Biochemist: The target is a GIY-YIG domain-containing protein from Pedobacter, possibly just one domain of it. The site is mostly helical, with adjoining loops, and mixes hydrophobic and charged side chains.

The target sequence is MMSIKKNLPLRRPLWIKDIKMEEKLNITHENLISNEDFIEFLDKRMLGNIGEGPWKSLTICHGEECFEHYGVTTYQQIRRKFESVKNLAGVYAYFIKNQKTECIYIGVSKNLSERIYQHLLESCNAWGHPRYKEAFKNYRGEVDFYYLPLGDQSKDCDYLRSIVEKILQVKYKPILHSIKL

The starting design, a 73-residue minibinder, is MKEIYKKHLKKIIKLLEKYNKKREKLKEKIFASDDPKEKNELYDQILDLKNEEDKEVRKIFEEMDEEIEKAKQ

Computed backbone of the complex, before any changes:
């Protein structure tokens, strides 16, 4: 089984692809500034409120409690629980369960299932960068995961997702995104 | 109001490109390394770059907000 570090989906396979079409928003890097729909979106500072409108949700169980929660015994079995968002690119947010005012973390990924798995491993102190493991181990048990599918695997859509991520970080001030994590 | 948004969006895009180039250089070194300690140090640098980028983007958003508020007066 390849480790999560060796399989970081944002770094290698997706940088080679030259896919410039965005089926949902029809936005590319070259026209991002001039896209009137995106500019109107920025004017309202909104993708809507997280957890409303186009946002989708999952409940995720962090920490080693995940094994009992999902009824499995291995991390690879846990990984398979997130197939519904495999290869789905988007913006995501973790909130404390049932508390829409307590945003834990906001991020982006070209593969949401792998990113969920990565943060779950961090919450178990099983794998990941020490800064992330230290941060996520404090958010055990059930958490709310909201996501907005956005763009494809192309570099142009990476910038789109990054801009949206930054806007949401300013709006929600997630607990784990204050300086130095 | 559109011109204020466009101006600041251009700044943000340039900033994202600048930091993305720096991070890609580090990612190439990570890919080439066989030393887990070196990989962790390089990941630390990538995280530091992300924090720097976040701080600079936050300043741009603050400047944009100020301009928008002035334009509403």
């Amino acid at each position: 089984m390849m480790s999560i570090k060796k399989n970081l989906p944002l770094r290698r396979p997706l940088w080679i692809k030259d896919i410039k079409m965005e089926e949902k928003l029809n936005i590319t890097h070259e026209n991002l500034i001039s896209n009137e729909d995106f500019i109107e979106f920025l004017d309202k500072r909104m993708l809507g409120n997280i957890g409303e409108g186009p946002w989708k949700s999952l409940t995720i169980c962090h920490g080693e409690e995940c094994f009992e929660h999902y009824g499995v015994t291995t991390y690879q079995q846990i990984r398979r629980k997130f197939e519904s968002v495999k290869n789905l690119a988007g913006v995501y947010a973790y909130f404390i369960k049932n508390q829409k005012t307590e945003c834990i973390y906001i991020g982006v990924s070209k593969n949401l299932s792998e990113r969920i798995y990565q943060h779950l491993l961090e919450s178990c102190n099983a794998w990941g960068h020490p800064r992330y493991k230290e941060a996520f181990k404090n958010y055990r048990g059930e958490v709310d995961f909201y996501y907005l599918p956005l763009g494809d695997q192309s570099k142009d859509c990476d910038y789109l997702r990054s801009i949206v991520e930054k806007i949401l970080q300013v709006k929600y001030k997630p607990i784990l995104h204050s300086i130095k994590l | 109001m559109k011109e204020i948004y466009k101006k600041h969006l251009k700044k943000i895009i340039k900033l994202l490109e600048k930091y993305n180039k720096k991070r890609e250089k580090l990612k190439e070194k990570i890919f080439a390394s066989d030393d887990p300690k070196e990989k962790n140090e390089l990941y630390d640098q990538i995280l530091d770059l992300k924090n720097e980028e976040d701080k600079e983007v936050r300043k741009i958003f603050e400047e944009m907000d100020e301009e928008i508020e002035k334009a509403k007066q």

Structural biologist: All the structures and binding outcomes here come from computation, not measurement. The binder lays two helices across the site. Each candidate modifies the current lead, initially the starting design.

Biochemist: Take Phe31→Gln, Asp48→Arg, Glu53→Trp and Phe61→Trp in the binder.

Structural biologist: Phe31 has no consistent contact. Asp48 and Glu53 form salt bridges with target Arg131 and Lys166 respectively, and Phe61 rests against target Lys166, Ile167 and Val170. Computed binding goes down sharply, with no reliable placement of the binder. Removing acids that face positive residues probably contributes.

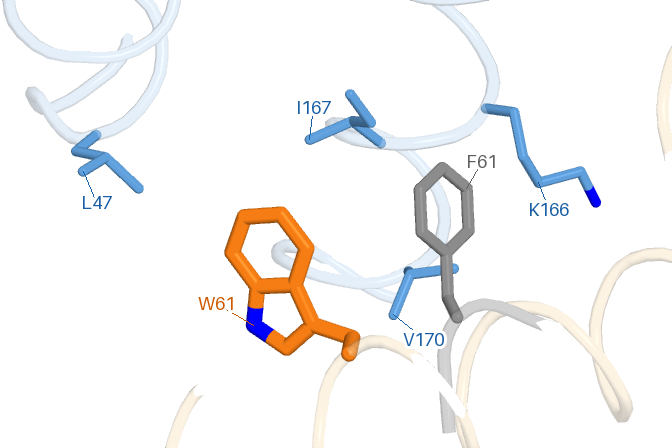
Phe61→Trp near target Lys166, Ile167 and Val170, with the old side chain gray, the new one orange and target residues blue. The close-ups each come from a single predicted structure, whose polar contacts are dashed; the text counts only contacts that most of the models share.

Biochemist: What about Glu17→Thr, Tyr43→Gln, Lys55→Met and Phe61→Tyr?

Structural biologist: Glu17 hydrogen-bonds to target His29 and touches Tyr159. Tyr43 meets target His129, Lys55 target Ile179, and Phe61 the target's Val170 patch. The set is predicted to impair binding. The binder's position becomes uncertain, leaving no contacts to explain why.

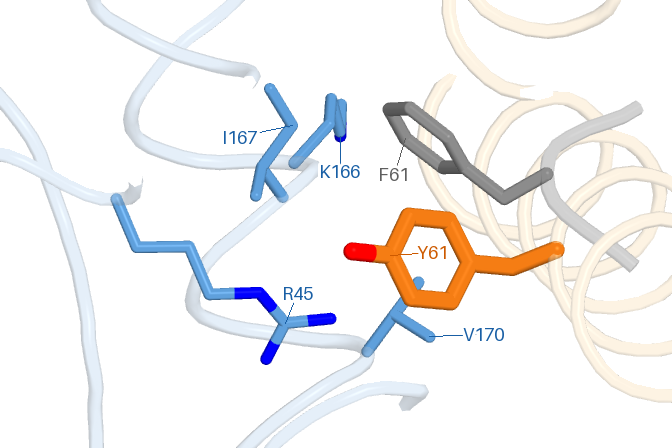
Phe61→Tyr beside target Lys166, Ile167 and Val170.

Biochemist: And Asn51→Asp, Asp54→Glu and Phe61→Ala?

Structural biologist: Asn51 grazes target Arg131 and Lys180, Asp54 pairs with target Lys166, and Phe61 covers target Ile167 and Val170. The modelled interface deteriorates, again without a dependable arrangement. Alanine may be too small to cover that hydrophobic patch.

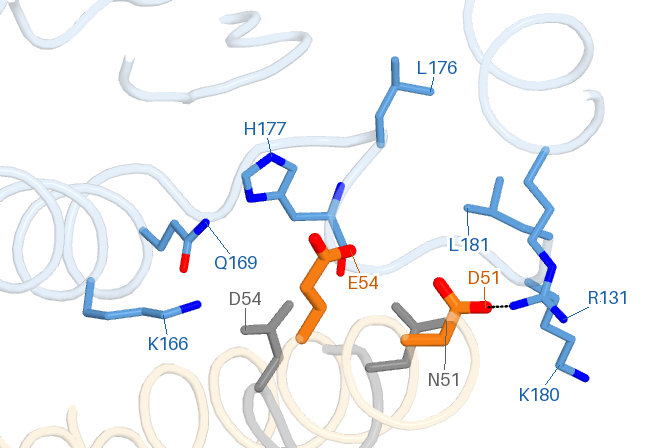
Asp54→Glu and Asn51→Asp near target Arg131, Lys166, Gln169 and Lys180.

Biochemist: How do Glu17→Lys, Leu47→Ile and Asp54→Thr fare?

Structural biologist: Glu17 contacts target His29 and Tyr159, Leu47 lies against target His129, Arg131 and Tyr132, and Asp54 bridges to target Lys166. Computed binding goes up, making this the current lead. Lys17 keeps target Tyr159, Ile47 keeps target His129 and Arg131, and Thr54 hydrogen-bonds to target Lys166 and Gln169. Binder Lys50 also loses its unfavorable proximity to target Lys166. Better polar pairing may help, though the changes can't be separated.

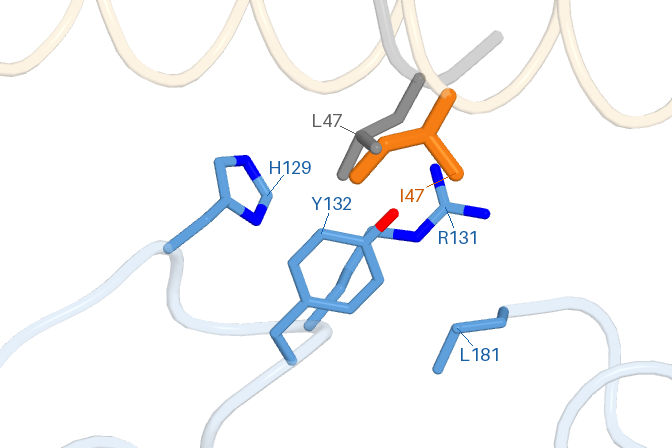
Leu47→Ile among target His129, Arg131, Tyr132 and Leu181.

Biochemist: Suppose we make Asp48→Tyr and Glu53→Phe.

Structural biologist: Those acids pair with target Arg131 and Lys166. The modelled interface deteriorates badly, and no trustworthy binding geometry emerges. Aromatic rings supply no negative charge, so lost salt bridges are the likely cause.

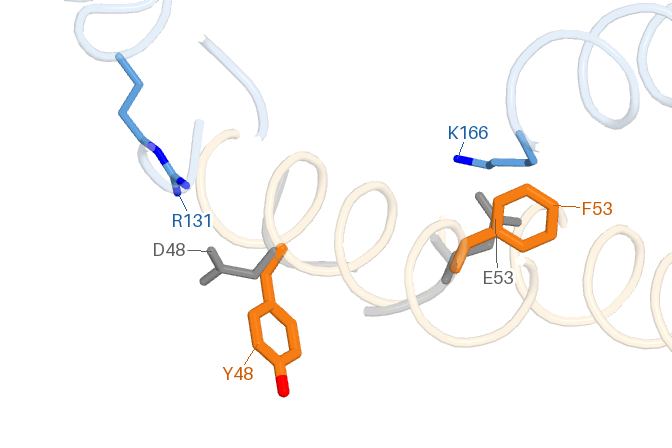
Glu53→Phe and Asp48→Tyr near target Lys166 and Arg131, with the variant overlaid on the earlier design's pose.

Biochemist: What happens with Tyr5→His and Glu53→Val?

Structural biologist: Tyr5 touches target Ile39 and hydrogen-bonds to Asp43, while Glu53 pairs with target Lys166. Computed binding goes down. His5 keeps the hydrogen bond but loses target Ile39, and Val53 scarcely reaches target Lys166. The missing salt bridge is again a suspect.

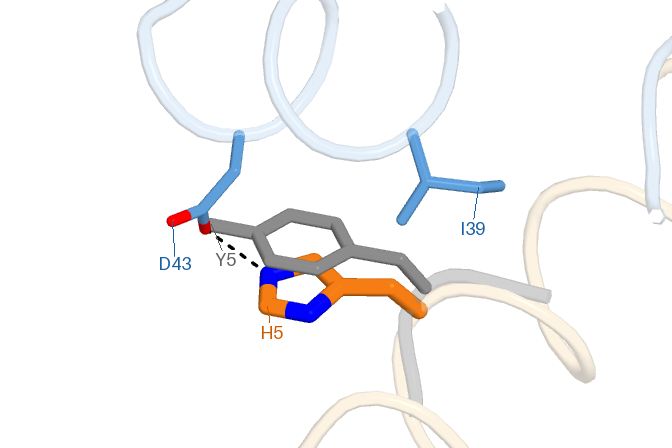
Tyr5→His beside target Ile39 and Asp43.

Biochemist: Consider Lys6→Ile, Ile13→Leu and Arg58→Glu.

Structural biologist: Lys6 touches target Ile39, Ile13 target Ile33 and Ile163, and Arg58 target Val170. Computed binding is essentially unchanged, so the current lead stays. Those contacts persist except the one with target Ile33, and binder Asn51 loses a hydrogen bond to target Leu181's backbone. Positions 6 and 58 may contribute through their carbon chains more than their charges.

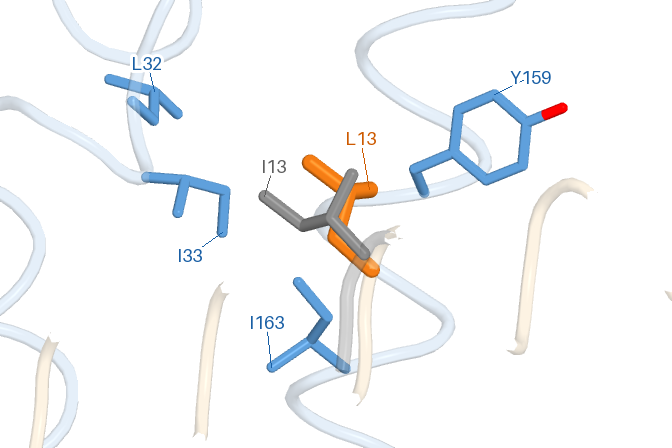
Ile13→Leu among target Leu32, Ile33, Tyr159 and Ile163.

Biochemist: How about Leu16→Phe, Ile47→Tyr, Glu53→Asp and Arg58→Lys?

Structural biologist: Leu16 sits on target Tyr159 and Ile163, and Ile47 on target His129 and Arg131. Glu53 pairs with target Lys166, and Arg58 touches target Val170. The combination is predicted to impair binding severely, and the binder can't be placed with confidence. The rings may crowd the interface, and aspartate may fall short of the lysine.

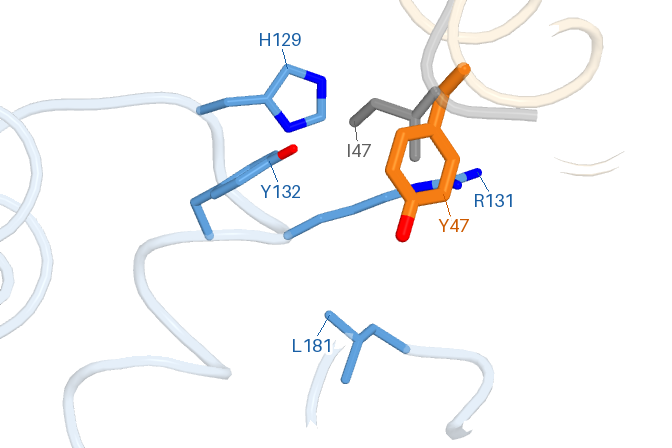
Ile47→Tyr near target His129, Arg131, Tyr132 and Leu181.

Biochemist: What of Lys6→Asn, Leu9→Ile, Leu16→Met and Lys17→Met, all in the first helix?

Structural biologist: Lys6 meets target Ile39, and Leu9 target Ile33, Phe38 and Leu42. Leu16 and Lys17 share target Tyr159, with Leu16 also on target Ile163. The modelled interface deteriorates, and the binder shifts. Asn6 and Ile9 largely disengage, Met17 keeps target Tyr159, and Met16 lies against target Ser162, Ile163 and Lys166. Binder Tyr5 and Lys50 lose hydrogen bonds, suggesting a disturbance that spreads to both helices.

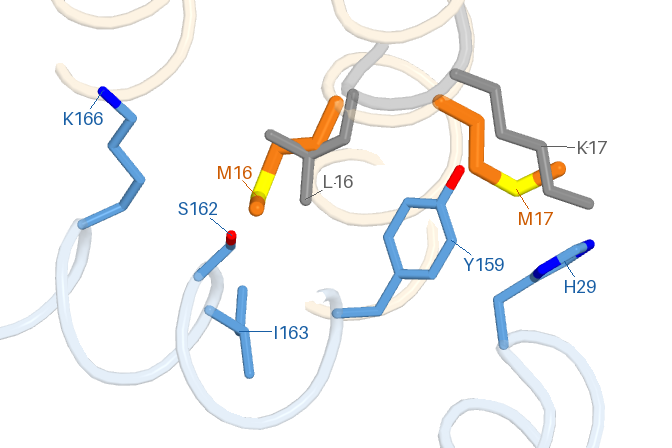
Leu16→Met and Lys17→Met near target Tyr159, Ser162, Ile163 and Lys166.

Biochemist: And Leu9→Ile with Asn40→Glu and Val57→Pro?

Structural biologist: Leu9 touches target Ile33, Phe38 and Leu42. Asn40 meets target Pro130 and has a backbone hydrogen bond with His129, and Val57 touches target Lys166. Down goes computed binding. Ile9 trades target Phe38 for Ile163, Glu40 loses the hydrogen bond, and Pro57 makes no lasting contact. Proline, lacking a backbone NH, may disrupt the second helix.

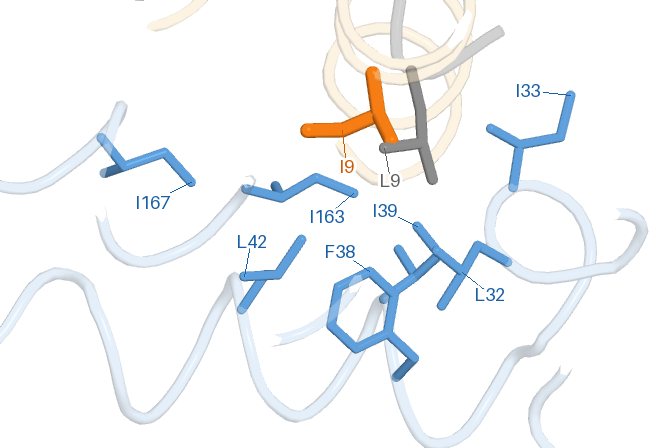
Leu9→Ile among target Ile33, Phe38, Leu42 and Ile163.

Biochemist: What do Tyr5→Lys, Tyr43→Gln, Arg58→Gln and Phe61→Leu do?

Structural biologist: Tyr5 contacts target Ile39 and Asp43, Tyr43 target His129, Arg58 target Val170, and Phe61 target Lys166 and Ile167. Together they are predicted to improve binding, and this becomes the current lead. Lys5 keeps target Ile39, both glutamines retain their predecessors' contacts, and Leu61 covers target Ile167 and Val170. Leucine may fit that aliphatic patch better, but several hydrogen bonds vanish, so the contacts explain the gain only partly.

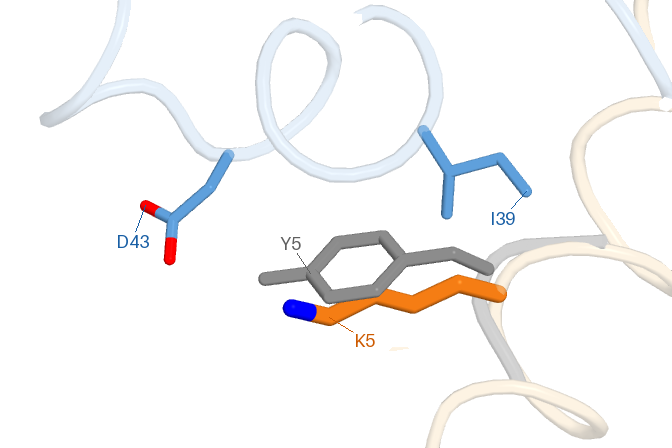
Tyr5→Lys beside target Ile39 and Asp43.

Biochemist: Take Lys2→Arg, Asn20→Glu, Ile47→Asp and Asp48→Gln.

Structural biologist: Lys2 pairs with target Glu36, and Asn20 brushes target Tyr159. Ile47 lies against target Arg131 and Tyr132, while Asp48 bridges to that arginine. Computed binding goes down steeply. Arg2 keeps its pairing, Glu20 hydrogen-bonds to target Tyr159, and Asp47 takes over target Arg131 as Gln48 disengages. Relocating the acid apparently doesn't compensate for lost hydrophobic packing, including binder Ile47's on target Tyr132.

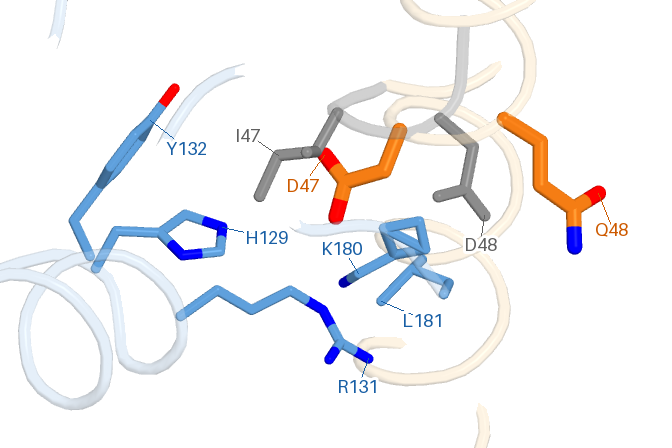
Ile47→Asp and Asp48→Gln near target His129, Arg131, Tyr132 and Leu181.

Biochemist: How does Lys50→Arg with Leu61→Thr come out?

Structural biologist: Lys50 has a backbone hydrogen bond with target Lys166, and Leu61 covers target Ile167 and Val170. This pair is predicted to impair binding. Arg50 only skims target Glu165 and Lys166, and Thr61 loses target Ile167, probably being too short and polar for the patch.

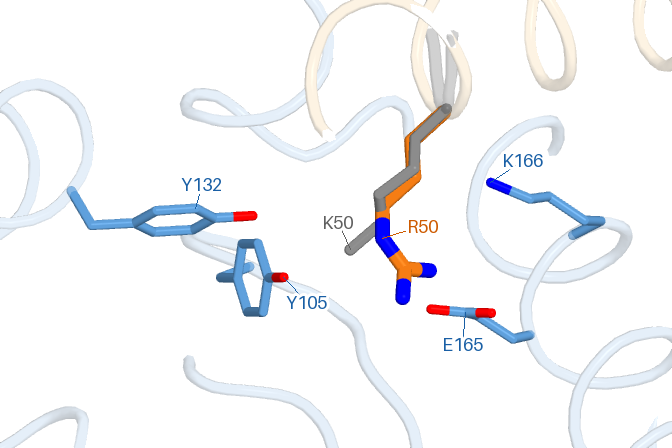
Lys50→Arg among target Tyr105, Tyr132, Glu165 and Lys166.

Biochemist: And Asp44→Glu with Ile47→Phe?

Structural biologist: Asp44 hydrogen-bonds to target His129 and pairs with Arg131, and Ile47 meets target Arg131 and Tyr132. The modelled interface deteriorates. Phe47 adds target His129, but Glu44 keeps only the salt bridge, and binder Asn40 and Asp48 lose their polar links. Larger side chains seem to upset this network.

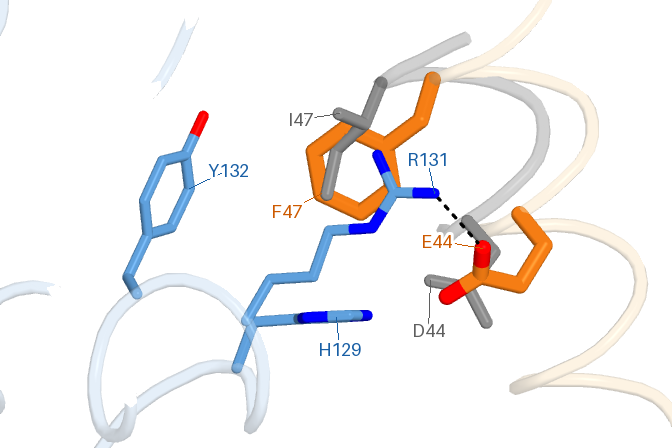
Ile47→Phe and Asp44→Glu beside target His129, Arg131 and Tyr132.

Biochemist: What about Lys17→Leu and Leu61→Met?

Structural biologist: Lys17 now hydrogen-bonds to target His29 and touches Tyr159, while Leu61 spans target Ile167 and Val170. There is a large predicted impairment of binding, and the binder moves. Leu17 adds target Leu32 but cannot make the side-chain hydrogen bond, and Met61 loses target Ile167. Binder Lys6 and Lys10 gain salt bridges to target Glu36, apparently not enough to offset packing lost by binder Ile13 and Leu16.

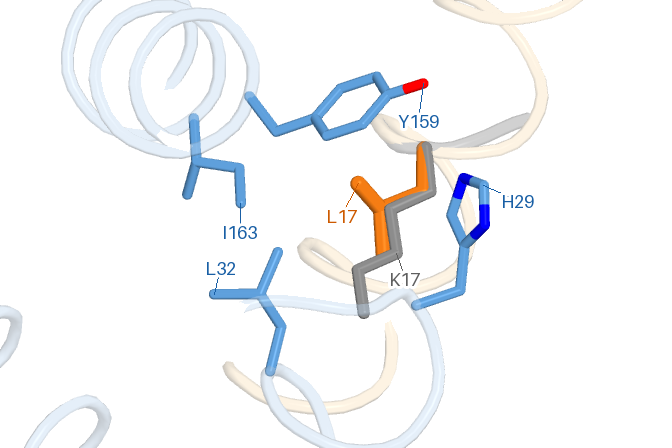
Lys17→Leu near target His29, Leu32 and Tyr159, with the old binder overlaid on the new pose.

Biochemist: Consider Lys6→Glu, Ile13→Glu, Asp48→Glu and Leu61→Tyr.

Structural biologist: Lys6 touches target Ile39, and Ile13 target His29, Ile33 and Ile163. Asp48 pairs with target Arg131, and Leu61 covers target Ile167 and Val170. Computed binding goes down a long way. Glu6 holds its contact, but Glu13 keeps only target Ile33, Tyr61 only target Ile167, and Glu48 loses the salt bridge. Charge probably suits position 13's hydrophobic surroundings poorly, and length seems to matter at 48.

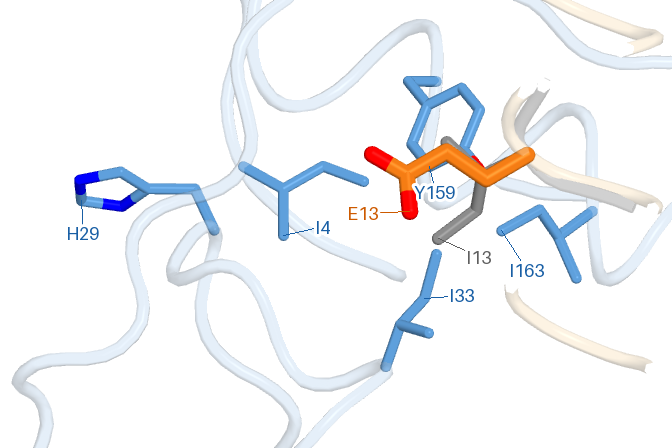
Ile13→Glu among target His29, Ile33, Tyr159 and Ile163.

Biochemist: What happens with Lys2→Gly, Lys17→Arg, Asn20→Tyr and Lys50→Arg?

Structural biologist: Lys2 pairs with target Glu36, Lys17 contacts target His29 and Tyr159, Asn20 grazes that tyrosine, and Lys50 has its backbone hydrogen bond with target Lys166. The modelled interface deteriorates as the binder repositions. Gly2 loses the salt bridge, and Arg17 and Tyr20 engage target Tyr159 while binder Leu16 leaves it. Arg50 reaches target Lys180 and Leu181 but sits near target Lys166, where like charges may repel.

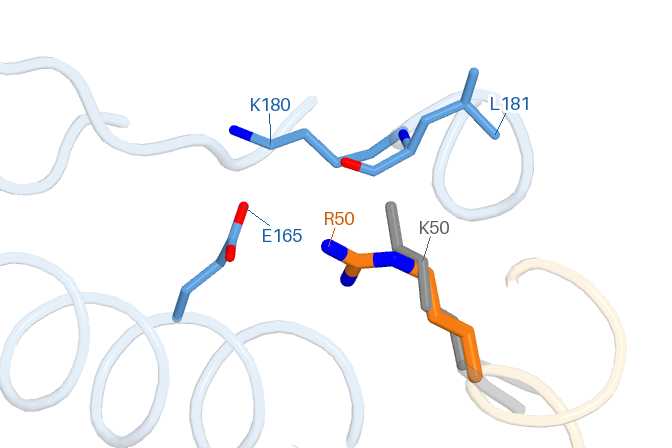
Lys50→Arg near target Glu165, Lys180 and Leu181, with the old binder overlaid on the new pose.

Biochemist: And Leu9→Ile with Asn51→Phe?

Structural biologist: Leu9 touches target Ile33, Leu42 and Ile163, while Asn51 hardly reaches target Arg131 and His177. The modelled interface improves, giving a new current lead. Ile9 keeps only target Ile163, whereas Phe51 settles against target His177, Lys180 and Leu181. Binder Lys50 gains a hydrogen bond to target Tyr132. The ring plausibly covers surface that asparagine leaves exposed, though neither change is tested alone.

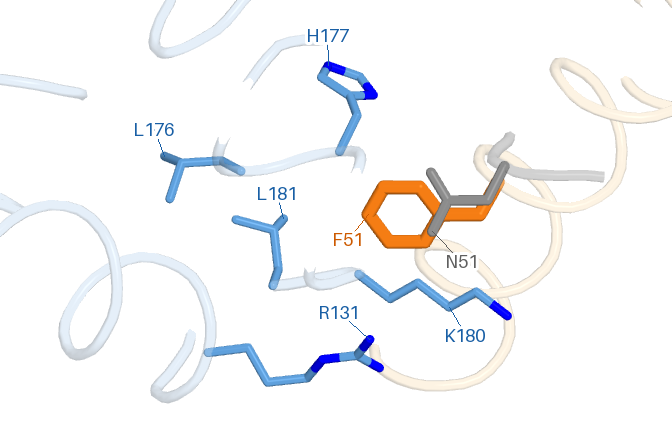
Asn51→Phe among target Arg131, Leu176, His177, Lys180 and Leu181.

Biochemist: Which design is best overall?

Structural biologist: That one, with a confidently modelled interface and far better predicted binding than the start. It carries Tyr5→Lys, Leu9→Ile, Glu17→Lys, Tyr43→Gln, Leu47→Ile, Asn51→Phe, Asp54→Thr, Arg58→Gln and Phe61→Leu.

Its sequence is MKEIKKKHIKKIIKLLKKYNKKREKLKEKIFASDDPKEKNELQDQIIDLKFEETKEVQKILEEMDEEIEKAKQ

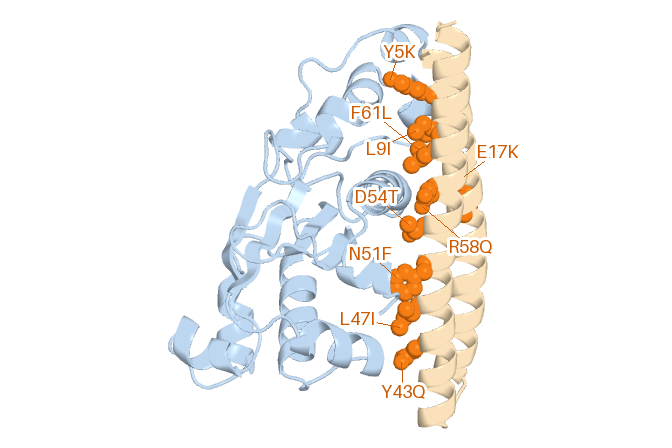
The final complex, with the target pale blue, the binder pale orange and side chains that differ from the start as orange spheres.

Biochemist: So what does this target want from a binder?

Structural biologist: The changes come in groups, so individual preferences are inferences. On the binder's first helix, the predictions favor aliphatic residues at 9, 12, 13 and 16, against the target surface around Leu32, Tyr159 and Ile163. They favor lysines at 2, 5 and 17, facing target Glu36, Asp43 and Tyr159 respectively.

On the second helix, they favor aspartates at 44 and 48 for target Arg131, with a compact isoleucine at 47. Binder Glu53 and Thr54 complement target Lys166, the threonine also reaching target Gln169. An aromatic ring at 51 suits the target's C-terminal residues, and leucine at 61 suits target Ile167 and Val170.

The predictions argue against replacing binder Asp48 or Glu53, even with the other acid. They also disfavor rings or charge at 47, an acid at 13, arginine at 50, proline at 57, and small or bulky polar side chains at 61.